Client: The target is type III pantothenate kinase: MWLLAADIGNTNITLGLFDLSQTVPCPASGARCPRLAGTWRVRTEIGRTAEEHFGAVRDFLAWCGTDLSGVRAVAMCSVVPPLTVTLAEMAQRFFQVEPLVVTGAMDLGVRNAYRPPEAVGADRLVNAVAALHFYGAPGIIVDFGTATTFDAIAADGTYLGGAIAPGIMTAAEALFQRTAQLPRVALSPPPQAIGQTTPQSIQSGIVFGYVGLVKELVQRFKGELGGDAQVIATGGLAPLIAPMTGVVDAINPDLTLLGLALIWQQQTG

The starting nanobody is: EVQLVESGGGLVQAGESLRLSCAASGSLFNYYPIGWYRQPPGKQREGVAAISLSGRTKYAESVKGRFAISKANAKNTVYLQMNSLRPEDTAVYYCKVDQGYVDYWGQGTQVTVSS

Backbone model:
């Protein structure tokens, strides 16, 4: 018996398949989280139909060795409203389930101090729920996605808000697309900070610059939280940046999916 | 290849010290907290100590003040220094990625503390 989770982002849709017959304990809260059995990622395409999304989900289920009849629940969070409707239609038509669509208006088991509370992206709150269960409070979440986001959890477990910076790929792509002569480069650290070639200069500015951005914002957040908050990184570029910062305590690439599973269990159990 | 390899176990007398080592592949060492777990004879595995990417440590109450976890970044290695050993510390000691949802364990190393 399976839960299908979907994180609908601006760049990618990330799918997770959770085994509802098996659970793992969350180290900080003691709550039981369904076991994550597999993940799948597809590019976000606003024009794709419910049938096209079903095709991608069917490929994912086949990869995991399960069939359609095994999926008994669907949960999602979305920052792309047209796709929320499309994927809800997919869940209803092809799985005969009413999906749980997580929003900032719901009681997610975390107090939300964002002003107004509904303006915060659901994915940021979902991350906060997962971080509370797995890592505790106070906490800082750094998500290296389409944007680079920072989210703060107070010692009492309240979601306080955070910061939004451009994503690393967005920044790198802007240099290529907005200039006549700067080449597209692979995102890797150059051998030295003072680049002697144009590709090395770009790599230095982007990679070491984002290391500095993360260090500065984490330092400021820790000062405002009044203590030594645990720092959790997620998102596709976390492995590139987070180890170099010296301030990240763990990388959890599945944080949003784990949060969806925990919220689903809370809402239905 | 992704792996965690423990070494340094053995037989010691109560009150003596041992140092365990966990050699980790770079993909684990550089991304995840790494911890030590132990399984005493006839009991379930229990957490002993963990160290984060940034060097933050935590300890089980039963070992605080006696055990110290550390790491050598140049060697991708996590250490558990075990001082003032007691017979109840007898167990198979495992190195593990300390994420709760990720199941990468080493093969284990036996520590036996005789009275």
């Amino acid at each position: 018996m399976w839960l299908l989770a979907a994180d609908i982002g601006n760049t990618n849709i990330t799918l997770g398949l959770f085994d509802l017959s098996q659970t793992v304990p969350c180290p900080a809260s003691g709550a039981r989280c369904p076991r994550l059995a597999g993940t799948w990622r597809v590019r976000t395409e606003i024009g794709r139909t419910a049938e096209e999304h079903f095709g991608a989900v069917r490929d994912f289920l086949a990869w995991c060795g399960t069939d359609l009849s095994g999926v008994r629940a669907v949960a999602m969070c979305s920052v792309v409203p047209p796709l929320t409707v499309t994927l809800a239609e997919m869940a209803q038509r092809f799985f005969q389930v009413e999906p749980l669509v997580v929003t900032g208006a719901m009681d997610l088991g975390v107090r939300n101090a964002y002003r107004p509370p509904e303006a915060v992206g659901a994915d940021r709150l979902v991350n906060a729920v997962a971080a509370l269960h797995f890592y505790g409070a106070p906490g800082i979440i750094v998500d290296f996605g389409t944007a680079t986001t920072f989210d703060a959890i107070a010692a009492d477990g309240t979601y306080l808000g955070g910061a939004i910076a451009p994503g690393i790929m967005t920044a790198a792509e802007a240099l290529f697309q907005r200039t006549a002569q700067l080449p597209r480069v692979a995102l890797s650290p150059p051998p030295q900070a003072i680049g002697q070639t144009t590709p090395q200069s770009i790599q230095s500015g982007i990679v070491f610059g984002y290391v500095g951005l993360v260090k500065e914002l984490v330092q400021r957040f820790k000062g405002e939280l009044g203590g030594d908050a645990q720092v959790i990184a997620t998102g596709g570029l976390a492995p590139l940046i987070a180890p170099m910062t010296g301030v990240v305590d763990a990388i959890n690439p599945d944080l949003t999916l784990l949060g969806l599973a925990l919220i689903w269990q809370q809402q239905t159990g | 290849e992704v792996q965690l390899v423990e070494s340094g176990g053995g037989l010691v007398q109560a009150g003596e010290s041992l140092r365990l080592s966990c050699a980790a592949s770079g993909s684990l060492f550089n991304y995840y907290p790494i911890g030590w777990y132990r399984q005493p004879p006839g009991k379930q595995r229990e957490g002993v100590a963990a160290i984060s990417l940034s060097g933050r440590t935590k300890y089980a109450e039963s070992v605080k003040g006696r055990f110290a976890i550390s790491k050598a970044n140049a060697k991708n290695t996590v250490y558990l220094q075990m001082n003032s050993l007691r017979p109840e510390d007898t167990a198979v000691y495992y190195c593990k990625v300390d994420q709760g949802y990720v199941d990468y364990w080493g093969q284990g190393t036996q520590v036996t503390v005789s009275s």

Consultant: All structures and outcomes here are computed predictions, untested by experiment.

Client: Numbering each chain sequentially, the first step is G100->P in the binder's CDR3. Say whether it raises predicted binding.

Consultant: It does. Glycine only grazes the target, whereas proline rests against target P27 and the helix residue F134. Added nonpolar contact and a stiffer loop probably outweigh the loss of a backbone hydrogen bond between binder Y31 and target I251. This becomes the current lead.

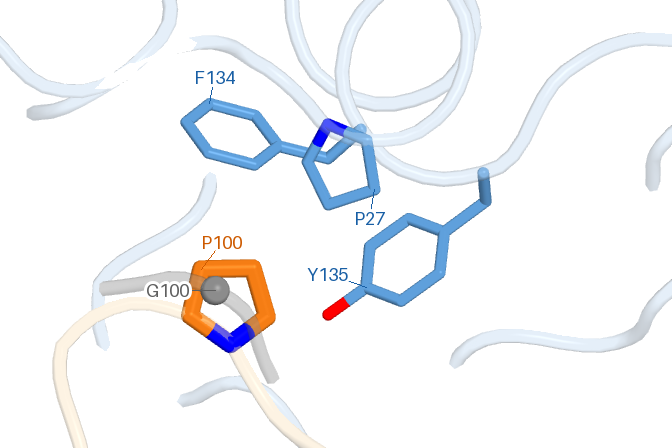
G100->P beside target P27, F134 and Y135, with the old side chain gray, the new one orange and target residues blue. Here and below, any dashes link polar atoms that lie close in one sampled model; a bond that most other predictions lack is treated as absent in the text.

Client: Is the S52->N variant, in CDR2, predicted to bind more strongly?

Consultant: No, it appears to bind more weakly. Both side chains touch target D249 and hydrogen-bond to it, though binder R56 loses contact with target Q230. The larger asparagine may nudge its neighbors. Serine stays.

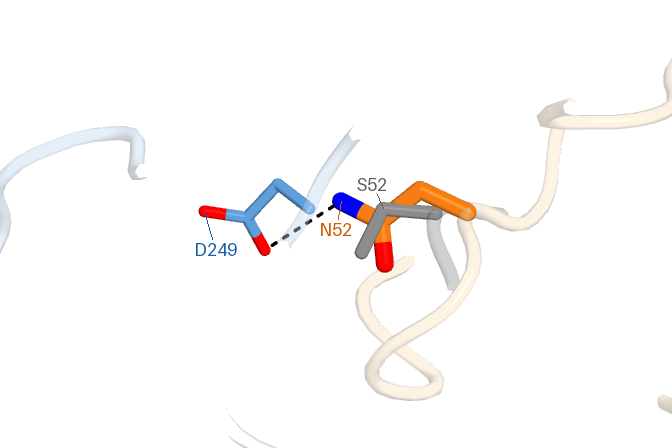
S52->N beside target D249.

Client: After P33->I in CDR1 and S54->N in CDR2, does the nanobody bind more or less avidly?

Consultant: Far less avidly, the predictions suggest, so neither is kept. Isoleucine still meets target A250, and asparagine retains serine's hydrogen bonds to target V248 and D249. Binder R56 leaves target Q230, but binder Y31 gains contacts. Little here explains so large a drop, and neither change can be singled out.

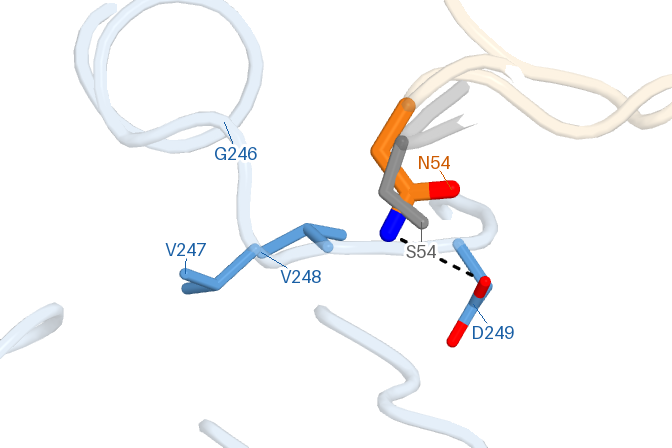
S54->N along the target loop from G246 to D249.

Client: Is the variant with Y31->E in CDR1 and S54->N stronger or weaker than the current lead?

Consultant: Much weaker, as modelled, and it is discarded. Glutamate touches target P239 as tyrosine does, but puts a charge against a nonpolar ring. Asparagine adds a hydrogen bond to the backbone of target V247. Its presence in two poor variants makes S54->N suspect, without isolating it.

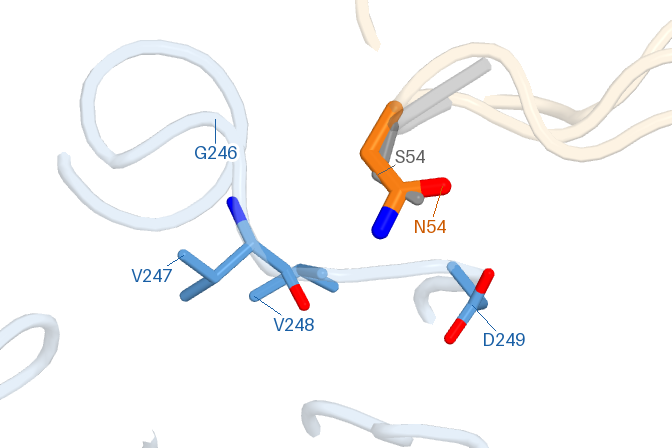
S54->N with target G246, V247, V248 and D249.

Client: L28->I in CDR1 with Y101->T in CDR3: keep or toss, binding-wise?

Consultant: Keep; predicted binding improves, making this the current lead. Binder position 28 has no lasting target contact either way. Tyrosine at 101 reaches target V24, F134, L258 and the backbone of P34, while threonine retains only L258. Binder P100 also leaves target P27 and now lies against F134 and Y135. A smaller neighbor may let it settle better, but the two changes cannot be separated.

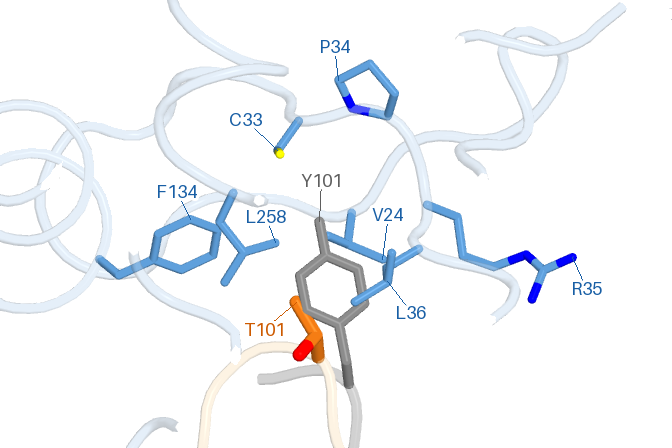
Y101->T among target V24, P34, F134 and L258.

Client: Say whether S52->K with P100->F raises binding.

Consultant: It doesn't; predicted binding falls sharply, and both are dropped. Lysine trades serine's hydrogen bond to target D249 for one to Q230, forming no salt bridge despite the nearby acid. Phenylalanine keeps target F134 but exchanges Y135 for P27. Bulk at either position could be responsible.

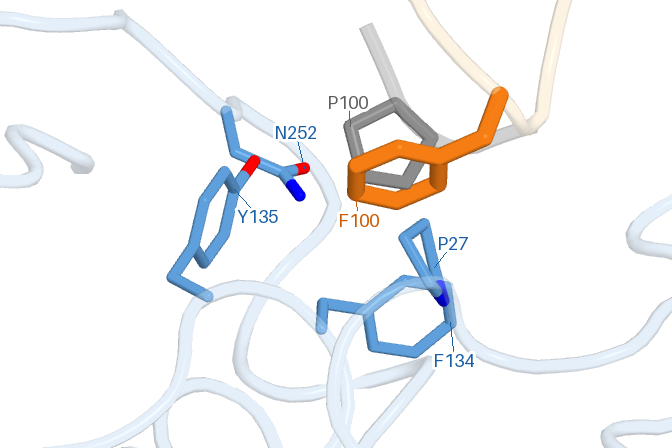
P100->F near target P27, F134 and Y135.

Client: Is P100->M alone predicted to bind more strongly?

Consultant: No, it appears to bind far more weakly. Methionine keeps target F134 and stretches along V24 to P27, but loses Y135. Touching more residues apparently cannot replace proline's rigidity and compact fit against the two aromatic rings, so proline stays.

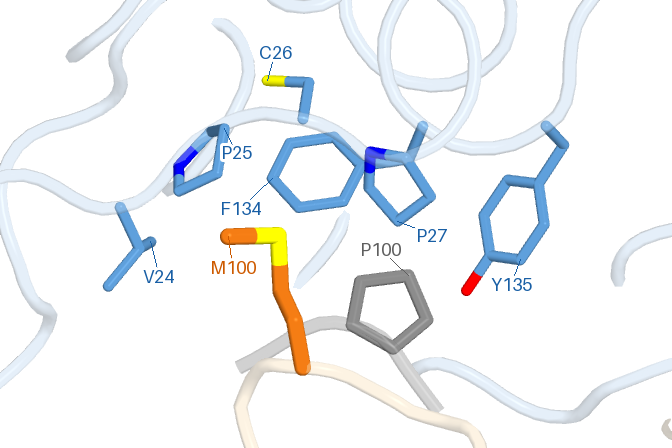
P100->M with target V24 to P27, F134 and Y135.

Client: After Y31->N and S52->V, is binding more or less avid?

Consultant: Less avid, by prediction, so the current lead stands. Asparagine merely brushes target P239, where tyrosine rests against it. Valine still touches target D249 but cannot hydrogen-bond to it. Poorer nonpolar contact at 31 or a branched side chain at 52 could each contribute.

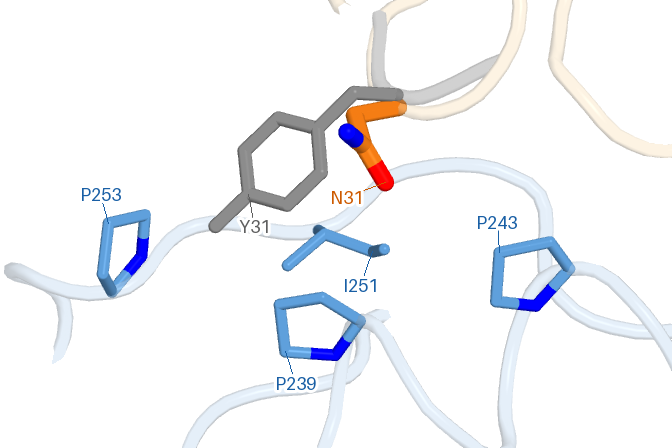
Y31->N near target P239, P243 and I251.

Client: Is the variant with Y31->L and S52->A a stronger or weaker binder than the current lead?

Consultant: Stronger in the predictions, and it takes over as the current lead. Leucine preserves the contact with target P239, a natural partner for a nonpolar side chain. Alanine stays against target D249 without serine's hydrogen bond, and binder S54 now nestles against D249 too. That bond seems dispensable, as does binder R56's contact with target Q230, which is lost again. Small size may matter most at 52, though neither change earns the credit alone.

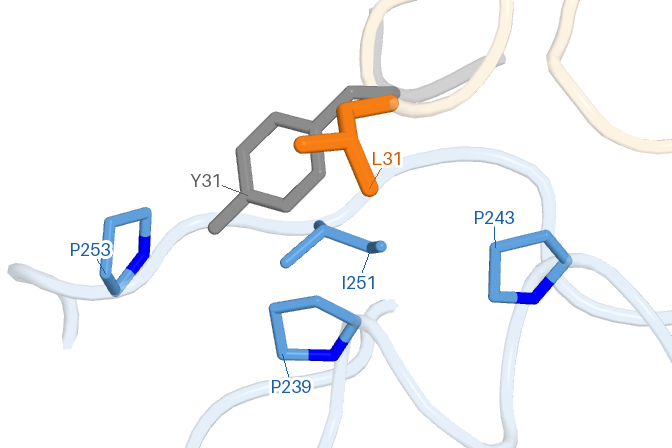
Y31->L near target P239, P243 and I251.

Client: R56->Y in CDR2 with Q99->K in CDR3: keep or toss?

Consultant: Toss; expected binding worsens greatly. Arginine forms salt bridges with target D228 and D249 and a hydrogen bond to the A229 backbone, while glutamine bonds to the backbone of target I251. The variant cannot be placed reliably on the target, so its contacts are unknown. Removing the positive charge beside two acids is a plausible cause.

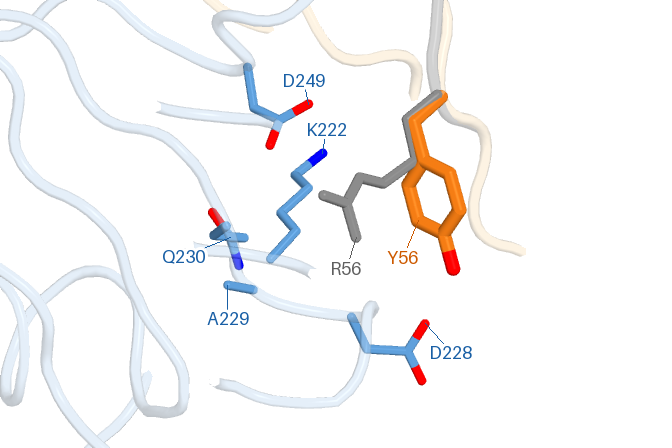
R56->Y with target D228, A229 and D249.

Client: Say whether L53->H in CDR2 with T101->A raises binding.

Consultant: It doesn't; computed binding drops steeply, and neither is retained. Leucine lies against target D249 and I251 and pairs with the D249 backbone, while threonine in the current lead touches target F134 and L258. No dependable arrangement emerges for the variant. Polar histidine and shorter alanine might each weaken a nonpolar contact.

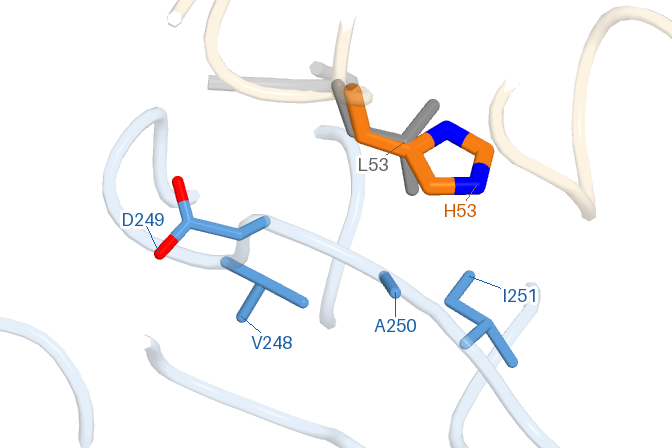
L53->H beside target V248 to I251.

Client: Is the R56->K variant predicted to bind more strongly?

Consultant: No, it appears comparable. Lysine reproduces the salt bridges to target D228 and D249 and the bond to the A229 backbone. It also avoids arginine's closeness to the positive target K222, with no evident benefit. The charge seems to matter more than which residue carries it. The current lead keeps arginine.

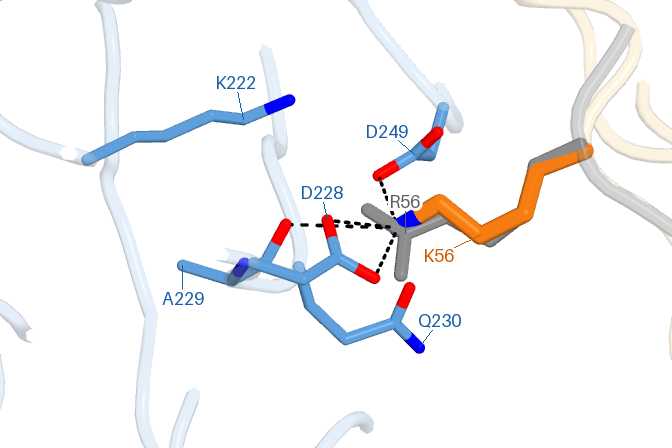
R56->K among target K222, D228, A229 and D249.

Client: After R56->D and P100->L, does the nanobody bind more or less avidly?

Consultant: Far less avidly, according to the predictions, so both are set aside. The variant's placement is too uncertain to read contacts from. Aspartate would presumably be repelled by target D228 and D249, which attract arginine, and leucine gives up proline's rigid ring against target F134 and Y135.

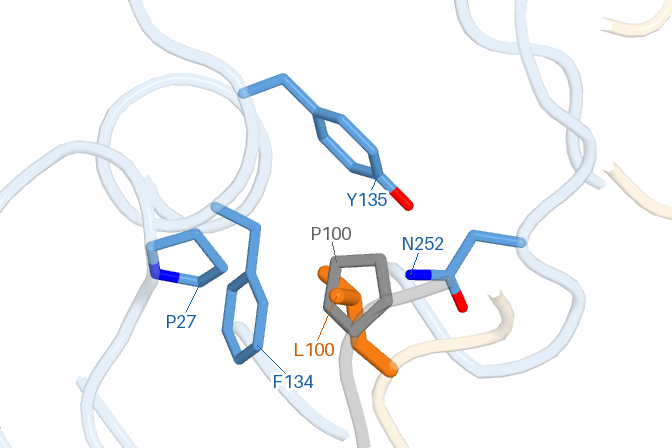
P100->L near target P27, F134 and Y135.

Client: Is the variant with S54->D and P100->F stronger or weaker than the current lead?

Consultant: It is predicted to be much weaker and is not adopted. Again there is no trustworthy bound structure. Serine hydrogen-bonds to target D249, so aspartate there would likely bring two negative charges together. Losing proline's fit against target F134 and Y135 may also hurt.

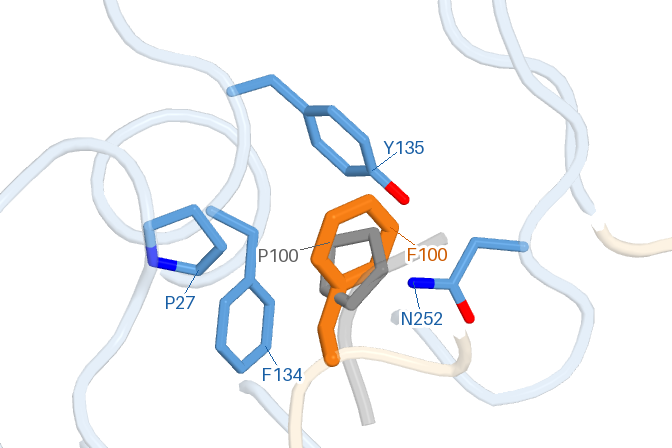
P100->F with target P27, F134, Y135 and N252.

Client: S54->F on its own: keep or toss?

Consultant: Toss; modelled binding is far worse. Phenylalanine spreads over target P243 and T245 to V248, but loses serine's backbone hydrogen bond with V248 and its bond to D249. Binder T101 also shifts from target F134 toward L36 and D254. The large ring probably pries CDR2 out of its close polar fit.

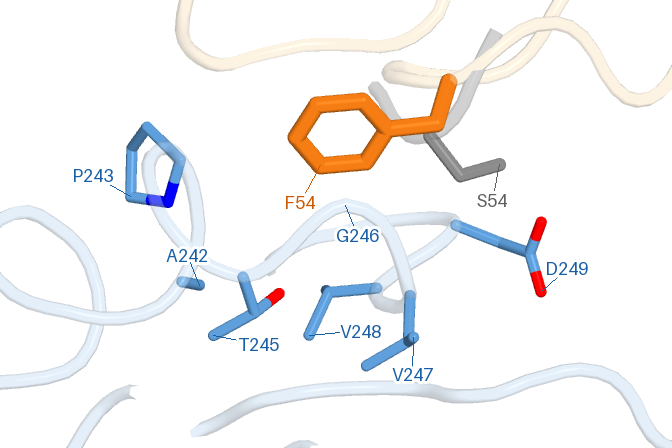
S54->F beside target P243 and T245 to D249.

Client: Say whether L31->I raises binding.

Consultant: It doesn't; it lowers predicted binding, so leucine stays. Isoleucine gains contact and a backbone hydrogen bond with target I251 but leaves P239. Branching nearer the backbone may suit this site less well, and the P239 contact seems the more valuable.

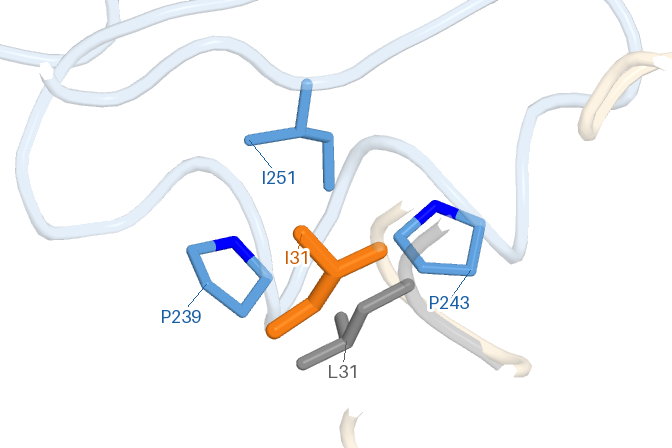
L31->I near target P239, P243 and I251.

Client: Which design comes out best overall?

Consultant: The one carrying L28->I, Y31->L, S52->A, G100->P and Y101->T. It is predicted to bind far better than the start, with a confidently modelled interface: EVQLVESGGGLVQAGESLRLSCAASGSIFNLYPIGWYRQPPGKQREGVAAIALSGRTKYAESVKGRFAISKANAKNTVYLQMNSLRPEDTAVYYCKVDQPTVDYWGQGTQVTVSS

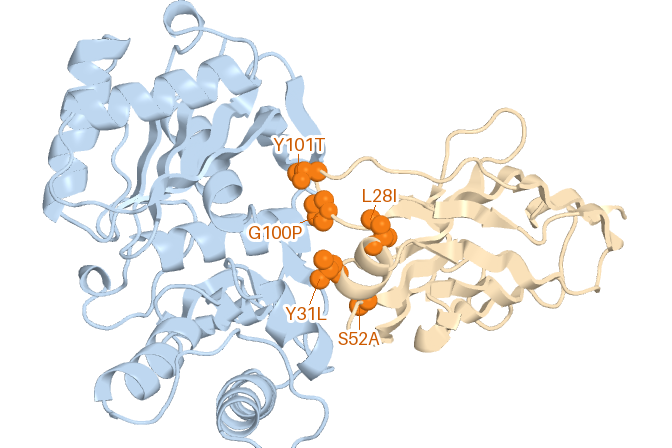
The whole final complex, with the target pale blue, the binder pale orange and side chains that differ from the start as orange spheres.

Client: What does this target want from a binder?

Consultant: The predictions favor a CDR2 fitted closely around target D249: a small residue at binder position 52, leucine at 53 against target I251, serine at 54 for hydrogen bonds, and arginine or lysine at 56 to bridge target D228 and D249.

In CDR3 they favor proline at 100 against target F134 and Y135, flanked by binder Q99, which bonds to the target I251 backbone, and a compact T101 beside target L258. In CDR1, binder L31 and P33 supply nonpolar contact with target P239 and A250. The preferences at 33, 53, 99 and 101 are less certain, since they rest on paired changes.

They disfavor bulk at 52 or 54, replacing proline at 100, losing the target P239 contact and, probably, acidic side chains facing the target's aspartates. Extra contacts alone do not ensure better predicted binding.